# Side-chain changes in a minibinder against bacterial shikimate kinase

The target is a bacterial shikimate kinase: MLENDNNNIFLIGPMGSGKTSVGAIVAKILAKEFHDTDQEIEAGTGVDISYVFDVEGEMGFRKREEKLVTAITQKKNIVLATGGGAIESEKNRHCLASNGFVVYLETSLEDQVLRARPSGKRPLLQNVDPKKKLQELMHKRKSLYESIADTIVKTEGHNSHSLAKQVIENFDAHRNSKP

The starting minibinder has the sequence: MTQEERLELFEEIDRITQEELAKNLDKVTNEEGFEAFKKSVLAKVAPYKKKSKLIYEVAVKYTLKEIKEERLAAQ

Backbone model:
Amino acid sequence: MLENDNNNIFLIGPMGSGKTSVGAIVAKILAKEFHDTDQEIEAGTGVDISYVFDVEGEMGFRKREEKLVTAITQKKNIVLATGGGAIESEKNRHCLASNGFVVYLETSLEDQVLRARPSGKRPLLQNVDPKKKLQELMHKRKSLYESIADTIVKTEGHNSHSLAKQVIENFDAHRNSKP
Amino acid sequence: MTQEERLELFEEIDRITQEELAKNLDKVTNEEGFEAFKKSVLAKVAPYKKKSKLIYEVAVKYTLKEIKEERLAAQ
Repeated sequence: MLENDNNNIFLIGPMGSGKTSVGAIVAKILAKEFHDTDQEIEAGTGVDISYVFDVEGEMGFRKREEKLVTAITQKKNIVLATGGGAIESEKNRHCLASNGFVVYLETSLEDQVLRARPSGKRPLLQNVDPKKKLQELMHKRKSLYESIADTIVKTEGHNSHSLAKQVIENFDAHRNSKP
Repeated sequence: MTQEERLELFEEIDRITQEELAKNLDKVTNEEGFEAFKKSVLAKVAPYKKKSKLIYEVAVKYTLKEIKEERLAAQ
């Protein structure tokens, strides 16, 4: 894959990490177009992602997600916030790592539980113990996030504003280090 | 407007919002308290809209959304 800096920033991390809020702020400050994979699936289907899970199953949702990630990562000058499970696809990991600056918003289990309590929009948390499920997902996914991250930003103790500032500083530092 | 100027504007709106929250912490615990707080914040940050409408809108939207989720969801 070409080492091509398309001026893209990709936010990865678990549910409740603030990817959408941070991503939207970063996009406005850097004058980039903002995309969020879950929002685009909802717009394209006309229903919430939980309904897509109910009707098509997780496999159907992941197929839509993979197709969308493949298309979006080819754009230039964007910020993309990904769904927490997008990283499970090897194709998605390749698309993200090859086409932009990947930021892992690392979020403690405690913060994930706190921020995911409105579980109506989080299909993997329906009808389960949220803490147990989020712990399971973290165990499964943490090494995958780390495997493609260009930088890791810890979210504990920070609001979306301070996280956005950190992402921008890391992105600027990354670009300035390239001859 | 430069990237730094956009960041400074965002930081100033966030600072004002957090100061107002601190003054009303015990009142921002339900929908009614949040709406009163929001109205107060919007009045205080309204002048910054002249500097950048786009930054003002994203700053107001996501800062207030985050506070609402944290304060009302913590019940």

All structures and binding outcomes described here are predictions from a computational model, and none has been measured.

## V58R/A74L

The first variant alters two positions in the starting design, which serves as the initial reference. V58, in the binder's third helix, rests against target residues A24, I25 and K28, while binder A74 lies in a loop with no lasting target contact.

Computed binding goes down, and neither change is kept. The model cannot place this variant with confidence. A long, charged arginine plausibly suits the nonpolar A24 and I25 poorly and may be repelled by K28, although its effect cannot be separated from that of A74L.

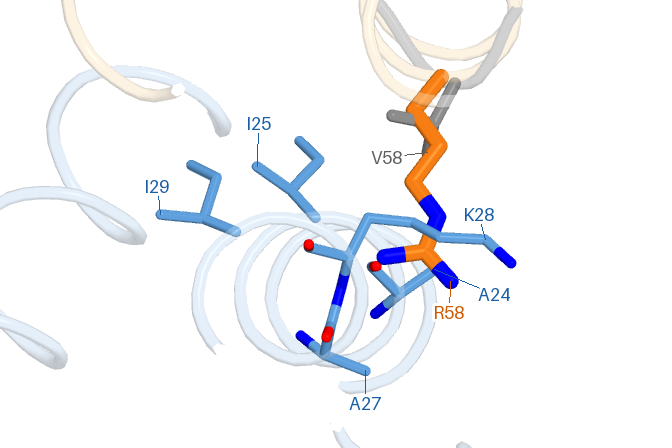
V58R overlaid on the reference pose near target A24, I25, A27, K28 and I29, with the old side chain in gray, the new one in orange and the target's residues in blue. The close-ups each come from a single predicted structure, whose polar contacts are dashed; the text counts only contacts that most of the models share.

## E11L/I55F

E11, in the binder's first helix, lies against target H161 and forms a salt bridge with K165. I55, in the third helix, touches target K28 and I29. Here they become leucine and phenylalanine, respectively.

The variant is predicted to bind worse, so the starting design remains the reference. No reliable pose emerges. Leucine cannot form the salt bridge, and phenylalanine may be too bulky for the isoleucine's place; either could account for the decline.

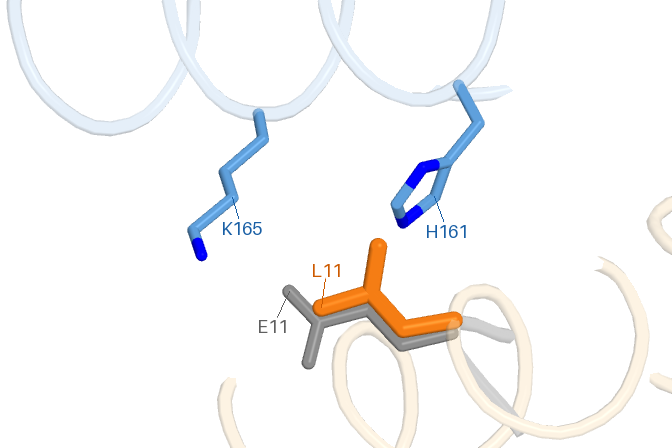
E11L superimposed on the reference pose, with target H161 and K165.

## E11D

This change shortens binder residue 11 by one methylene group and keeps its negative charge. The original glutamate touches target H161 and pairs with K165.

Computed binding goes up sharply, and the variant becomes the reference. D11 retains the salt bridge, packs against K165 and forms a hydrogen bond to H161. The shorter side chain appears to hold its carboxylate where it can engage both partners, and it may also give up less flexibility in doing so.

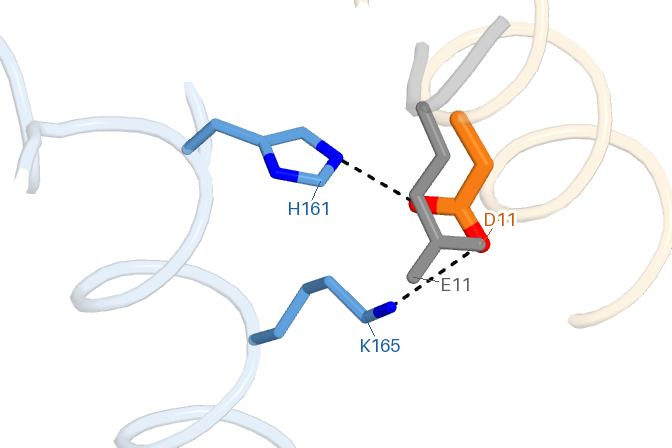
E11D beside target H161 and K165.

## D14F

One turn further along the first helix, binder D14 contacts target H161 and, in the current reference, hydrogen-bonds to it. The variant puts phenylalanine in its place.

The change is predicted to be beneficial and is carried forward with E11D. F14 gives up the hydrogen bond but lies against both N159 and H161 of the target. With binder D11 already offering the histidine a polar partner, a broad aromatic surface may be more useful here than a second carboxylate.

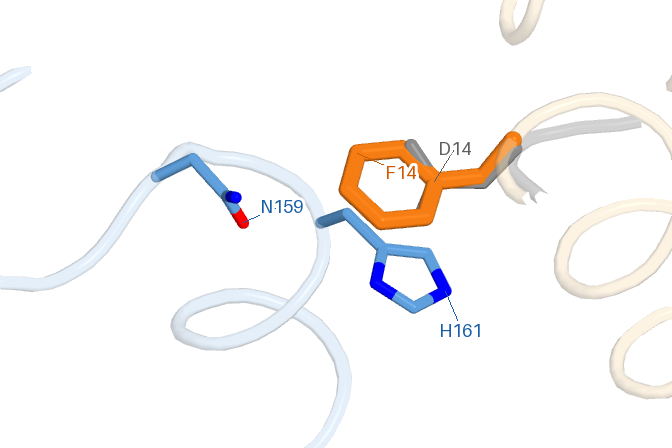
D14F with target N159 and H161.

## Q3K/V58Y

Q3, near the start of the binder's first helix, touches target L30 and hydrogen-bonds to D172. It becomes lysine, while binder V58, seated against target A24, I25 and K28, becomes tyrosine.

By the model, this variant is much less likely to bind, and it is set aside. Its placement is too uncertain for contacts to be assigned. Tyrosine may crowd a site that fits valine, and lysine, despite a charge complementary to D172, may not reproduce the glutamine's hydrogen-bond geometry.

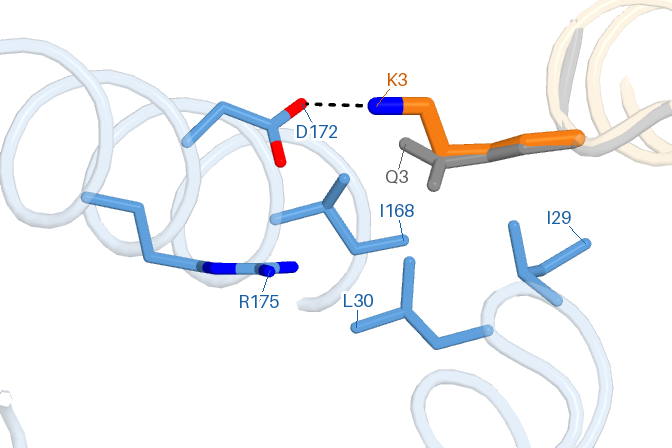
Q3K among target I29, L30, I168, D172 and R175.

## D11E/V58E

Both positions become glutamate in this variant. In the reference, binder D11 bonds to target H161 and K165, and binder V58 covers target A24, I25 and K28.

Computed binding falls steeply, leaving the reference unchanged. The model finds no dependable arrangement for the complex. Undoing the strongly favorable E11D probably explains part of the loss. A carboxylate at position 58 could add the cost of burying a charge against nonpolar side chains, but that effect is not isolated.

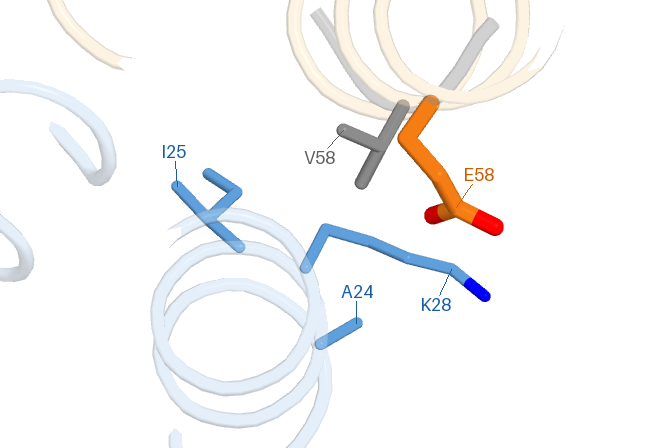
V58E with target A24, I25 and K28.

## V58K/E66D

Both changes fall in the binder's third helix. Lysine replaces V58 at the patch formed by target A24, I25 and K28. Aspartate replaces E66, which touches target N159 and S160 and hydrogen-bonds to the backbone and side chain of S160.

The pair is predicted to be deleterious and is not retained. The binder adopts a different pose, in which K58 touches target A97, hydrogen-bonds to the backbones of A97 and G100, and forms a salt bridge with D150. Binder D66 has no persistent partner. The shift suggests that lysine is poorly accommodated at the original patch, and it shows that new polar contacts need not mean better predicted binding.

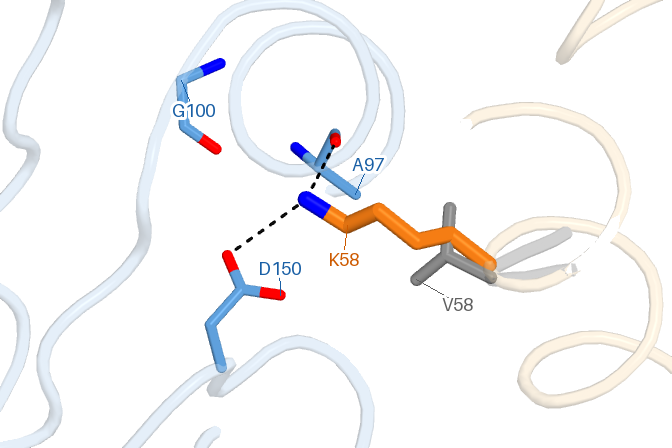
V58K with target A97, G100 and D150, the reference binder overlaid on the variant's pose.

## Y62T/E66D

Here E66D is paired with threonine in place of binder Y62, a third-helix residue that lies across target S21, A24 and I25. As before, the outgoing E66 touches target N159 and hydrogen-bonds to S160.

This variant is predicted to bind better, and both changes enter the reference. T62 touches S21 and I25 but no longer A24. D66 preserves the hydrogen bonds to S160 without the glutamate's packing, and binder I55 loses its contact with target I29.

The contacts alone do not explain the gain. Smaller side chains may let the helix settle more comfortably, though neither change can be credited individually. That D66 is tolerated here also points to V58K as the likelier problem in the preceding variant.

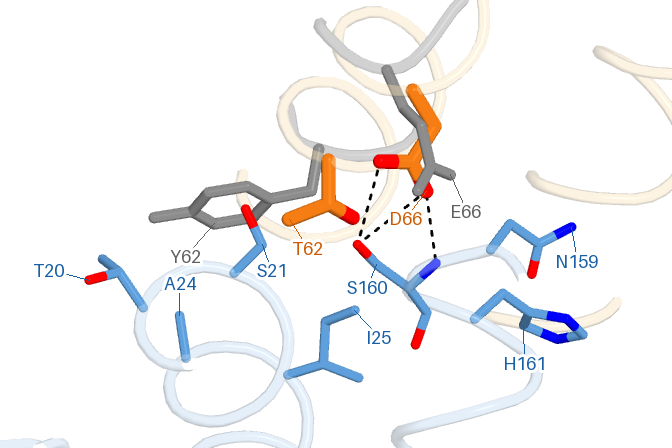
Y62T/E66D with target T20, S21, A24, I25, N159, S160 and H161.

## D11S

Serine, small and uncharged, replaces binder D11, which has a hydrogen bond to target H161 and a salt bridge to K165.

The model makes this variant less likely to bind, so aspartate stays. S11 keeps the bond to H161 but loses the salt bridge. Glutamate earlier supplied the salt bridge without that hydrogen bond, so the advantage of aspartate probably lies in providing both.

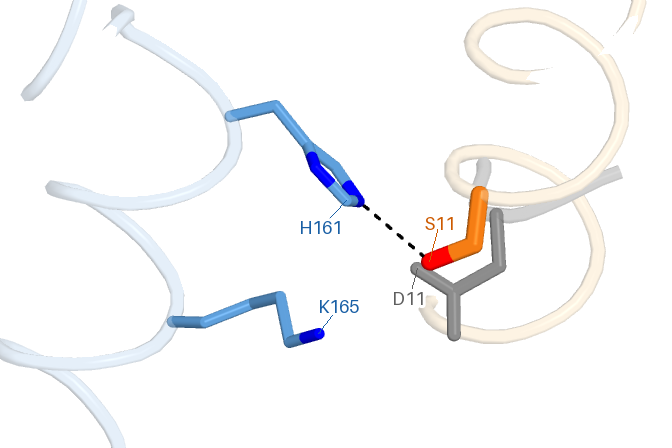
D11S next to target H161 and K165.

## A22E

A22 lies in the binder's first helix and makes no consistent contact with the target. The change introduces a negatively charged glutamate.

Computed binding is essentially unchanged, and the reference keeps alanine. E22 finds no regular partner on the target either, which is presumably why the added charge matters so little.

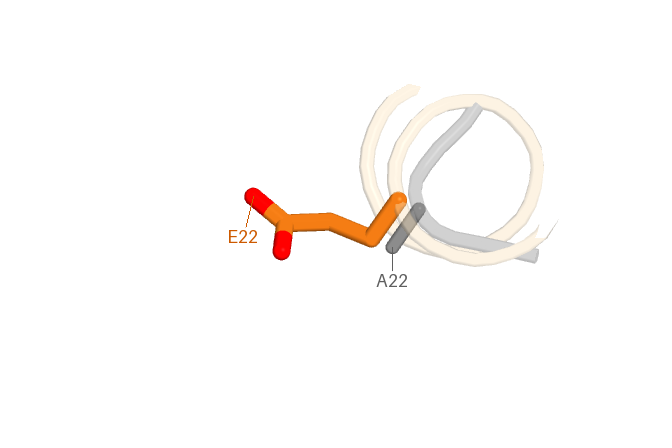
A22E, with no target residue near enough to show.

## F10S

The ring of F10, in the binder's first helix, touches both I25 and H161, target residues far apart in sequence. This variant exchanges it for serine.

The change is predicted to be strongly deleterious and is dropped. S10 hydrogen-bonds to H161 but does not reach I25. Elsewhere, binder I55 regains target I29, while binder L54 loses its contact with target K28. A small polar group apparently cannot make up for the nonpolar surface that the ring buries.

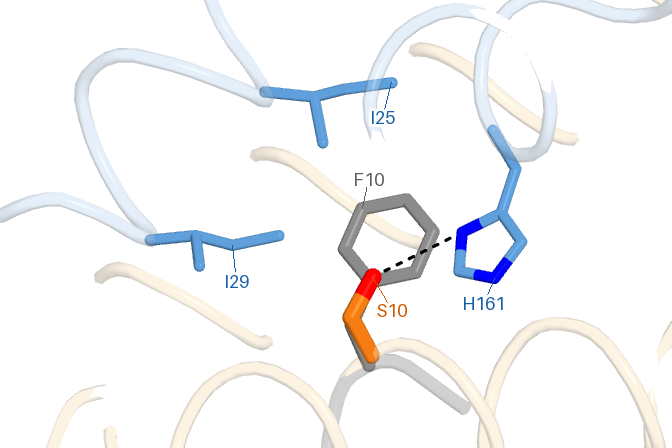
F10S with target I25, I29 and H161.

## V45I

Isoleucine adds a methylene group at V45, a residue of the binder's second helix that does not steadily engage the target.

The prediction is neutral, and valine is retained. I45 likewise stays out of the interface, and the binder seems to absorb the small increase in size.

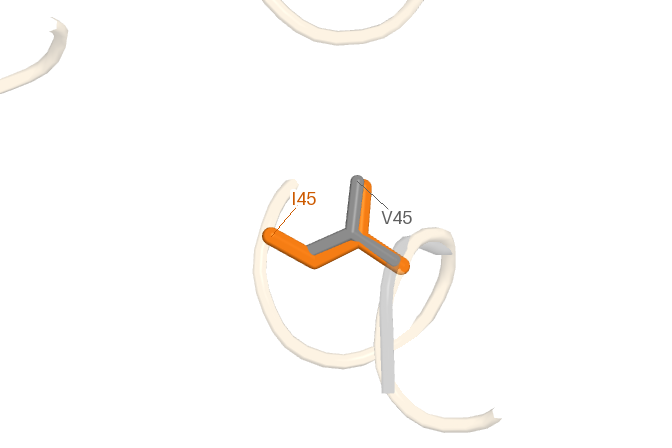
V45I, with no target residue within drawing distance.

## L7K/D66E

L7, in the binder's first helix, nestles against target I29 and K165 and is changed to lysine. Binder D66, hydrogen-bonded to target S160, returns to glutamate.

Predicted binding is far worse, and the reference stands. There is no trustworthy pose to inspect. Because earlier references accommodate E66, albeit alongside Y62, L7K is the likelier main cause: it would remove hydrophobic packing and put a positive charge beside K165. A contribution from D66E remains possible.

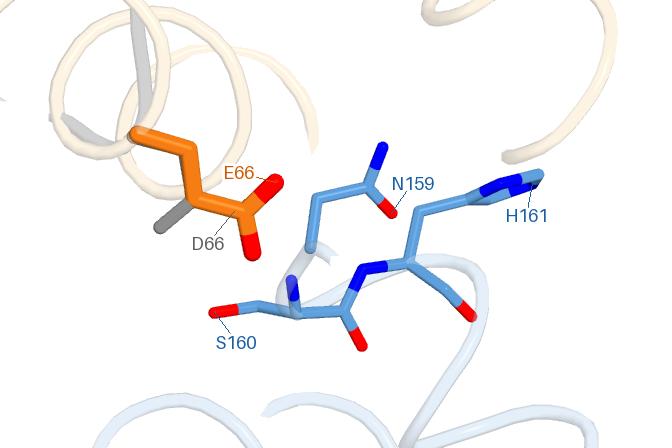
D66E laid over the reference pose, with target N159, S160 and H161.

## T29V

Binder T29 sits in a loop and has no sustained contact with the target. Valine preserves its branched shape while swapping a hydroxyl for a methyl group.

The variant is about as likely to bind as the reference, by the model, and is not carried forward. V29 also remains unengaged, consistent with this position contributing little to recognition.

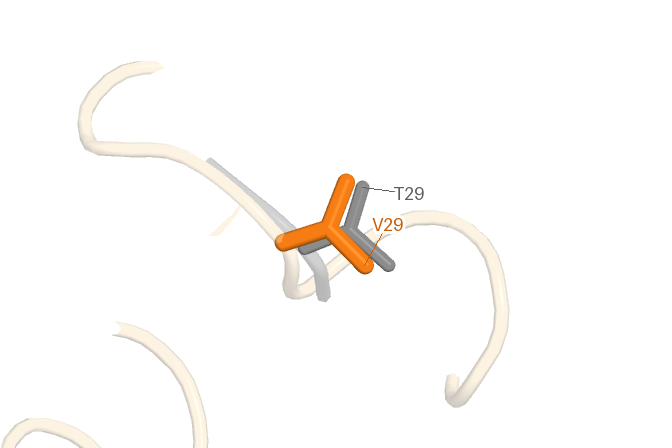
T29V, with no target residue close enough to appear.

## R6V/F10M

In the binder's first helix, R6 leans on target I29 and hydrogen-bonds to the backbones of K28 and I29, while F10 spans target I25 and H161. They become valine and methionine, respectively.

Computed binding goes down by a large margin, and both changes are discarded. V6 still touches I29 but cannot make the arginine's hydrogen bonds. M10 contacts I25, K28 and I29 and no longer H161. Nearby, binder Q3 trades target L30 and D172 for I29, and binder L7 loses I29. The start of the helix seems to lose its anchoring, although the share due to each change is unknown.

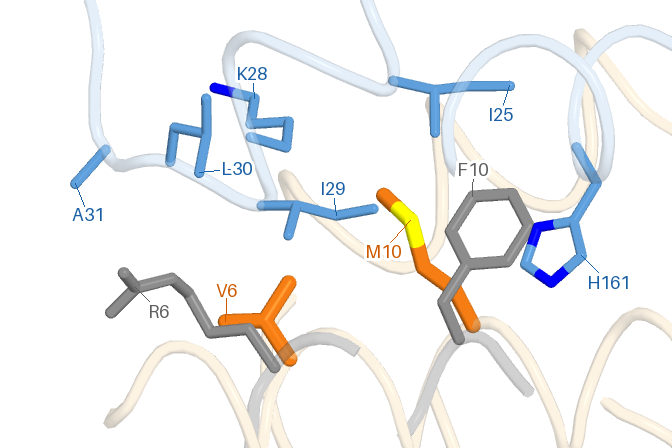
R6V/F10M with target I25, K28, I29, L30, A31 and H161.

## E11D/D14F/Y62T/E66D

The best design overall carries E11D/D14F/Y62T/E66D. It is predicted to bind far better than the starting design, and its interface is modelled with confidence.

Its sequence is: MTQEERLELFDEIFRITQEELAKNLDKVTNEEGFEAFKKSVLAKVAPYKKKSKLIYEVAVKTTLKDIKEERLAAQ

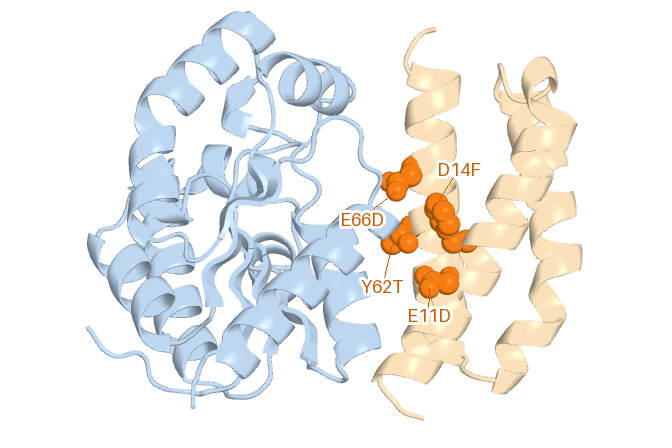
The whole final complex, with the target in pale blue, the binder in pale orange and the side chains of E11D/D14F/Y62T/E66D as orange spheres.

The predictions favor a binder whose first and third helices present nonpolar side chains to target A24, I25, K28 and I29. Leucine at binder position 7, phenylalanine at 10 and a compact valine at 58 fill this role, with L54 and I55 also resting on target K28. The case for F10 is the most direct, since replacing it alone with serine sharply lowers computed binding. At position 14, phenylalanine against target N159 and H161 is preferred to aspartate.

Around this center, the model favors polar groups with a suitable reach, most clearly aspartate at binder position 11, which engages both H161 and K165 of the target. At one end of the interface, binder Q3 hydrogen-bonds to target D172 and binder R6 to the target backbone at K28 and I29. At the other, binder D66 bonds to target S160, and the backbone of binder A73 to target R117. The smaller T62 and D66 are favored as a pair.

The predictions argue against removing the ring at binder position 10 or the charge at 11. Charged or bulky residues at 58, lysine at 3 or 7 and loss of the arginine at 6 also appear unfavorable, though each is seen only alongside another change. The changes at 22, 29 and 45, outside the interface, offer no predicted gain.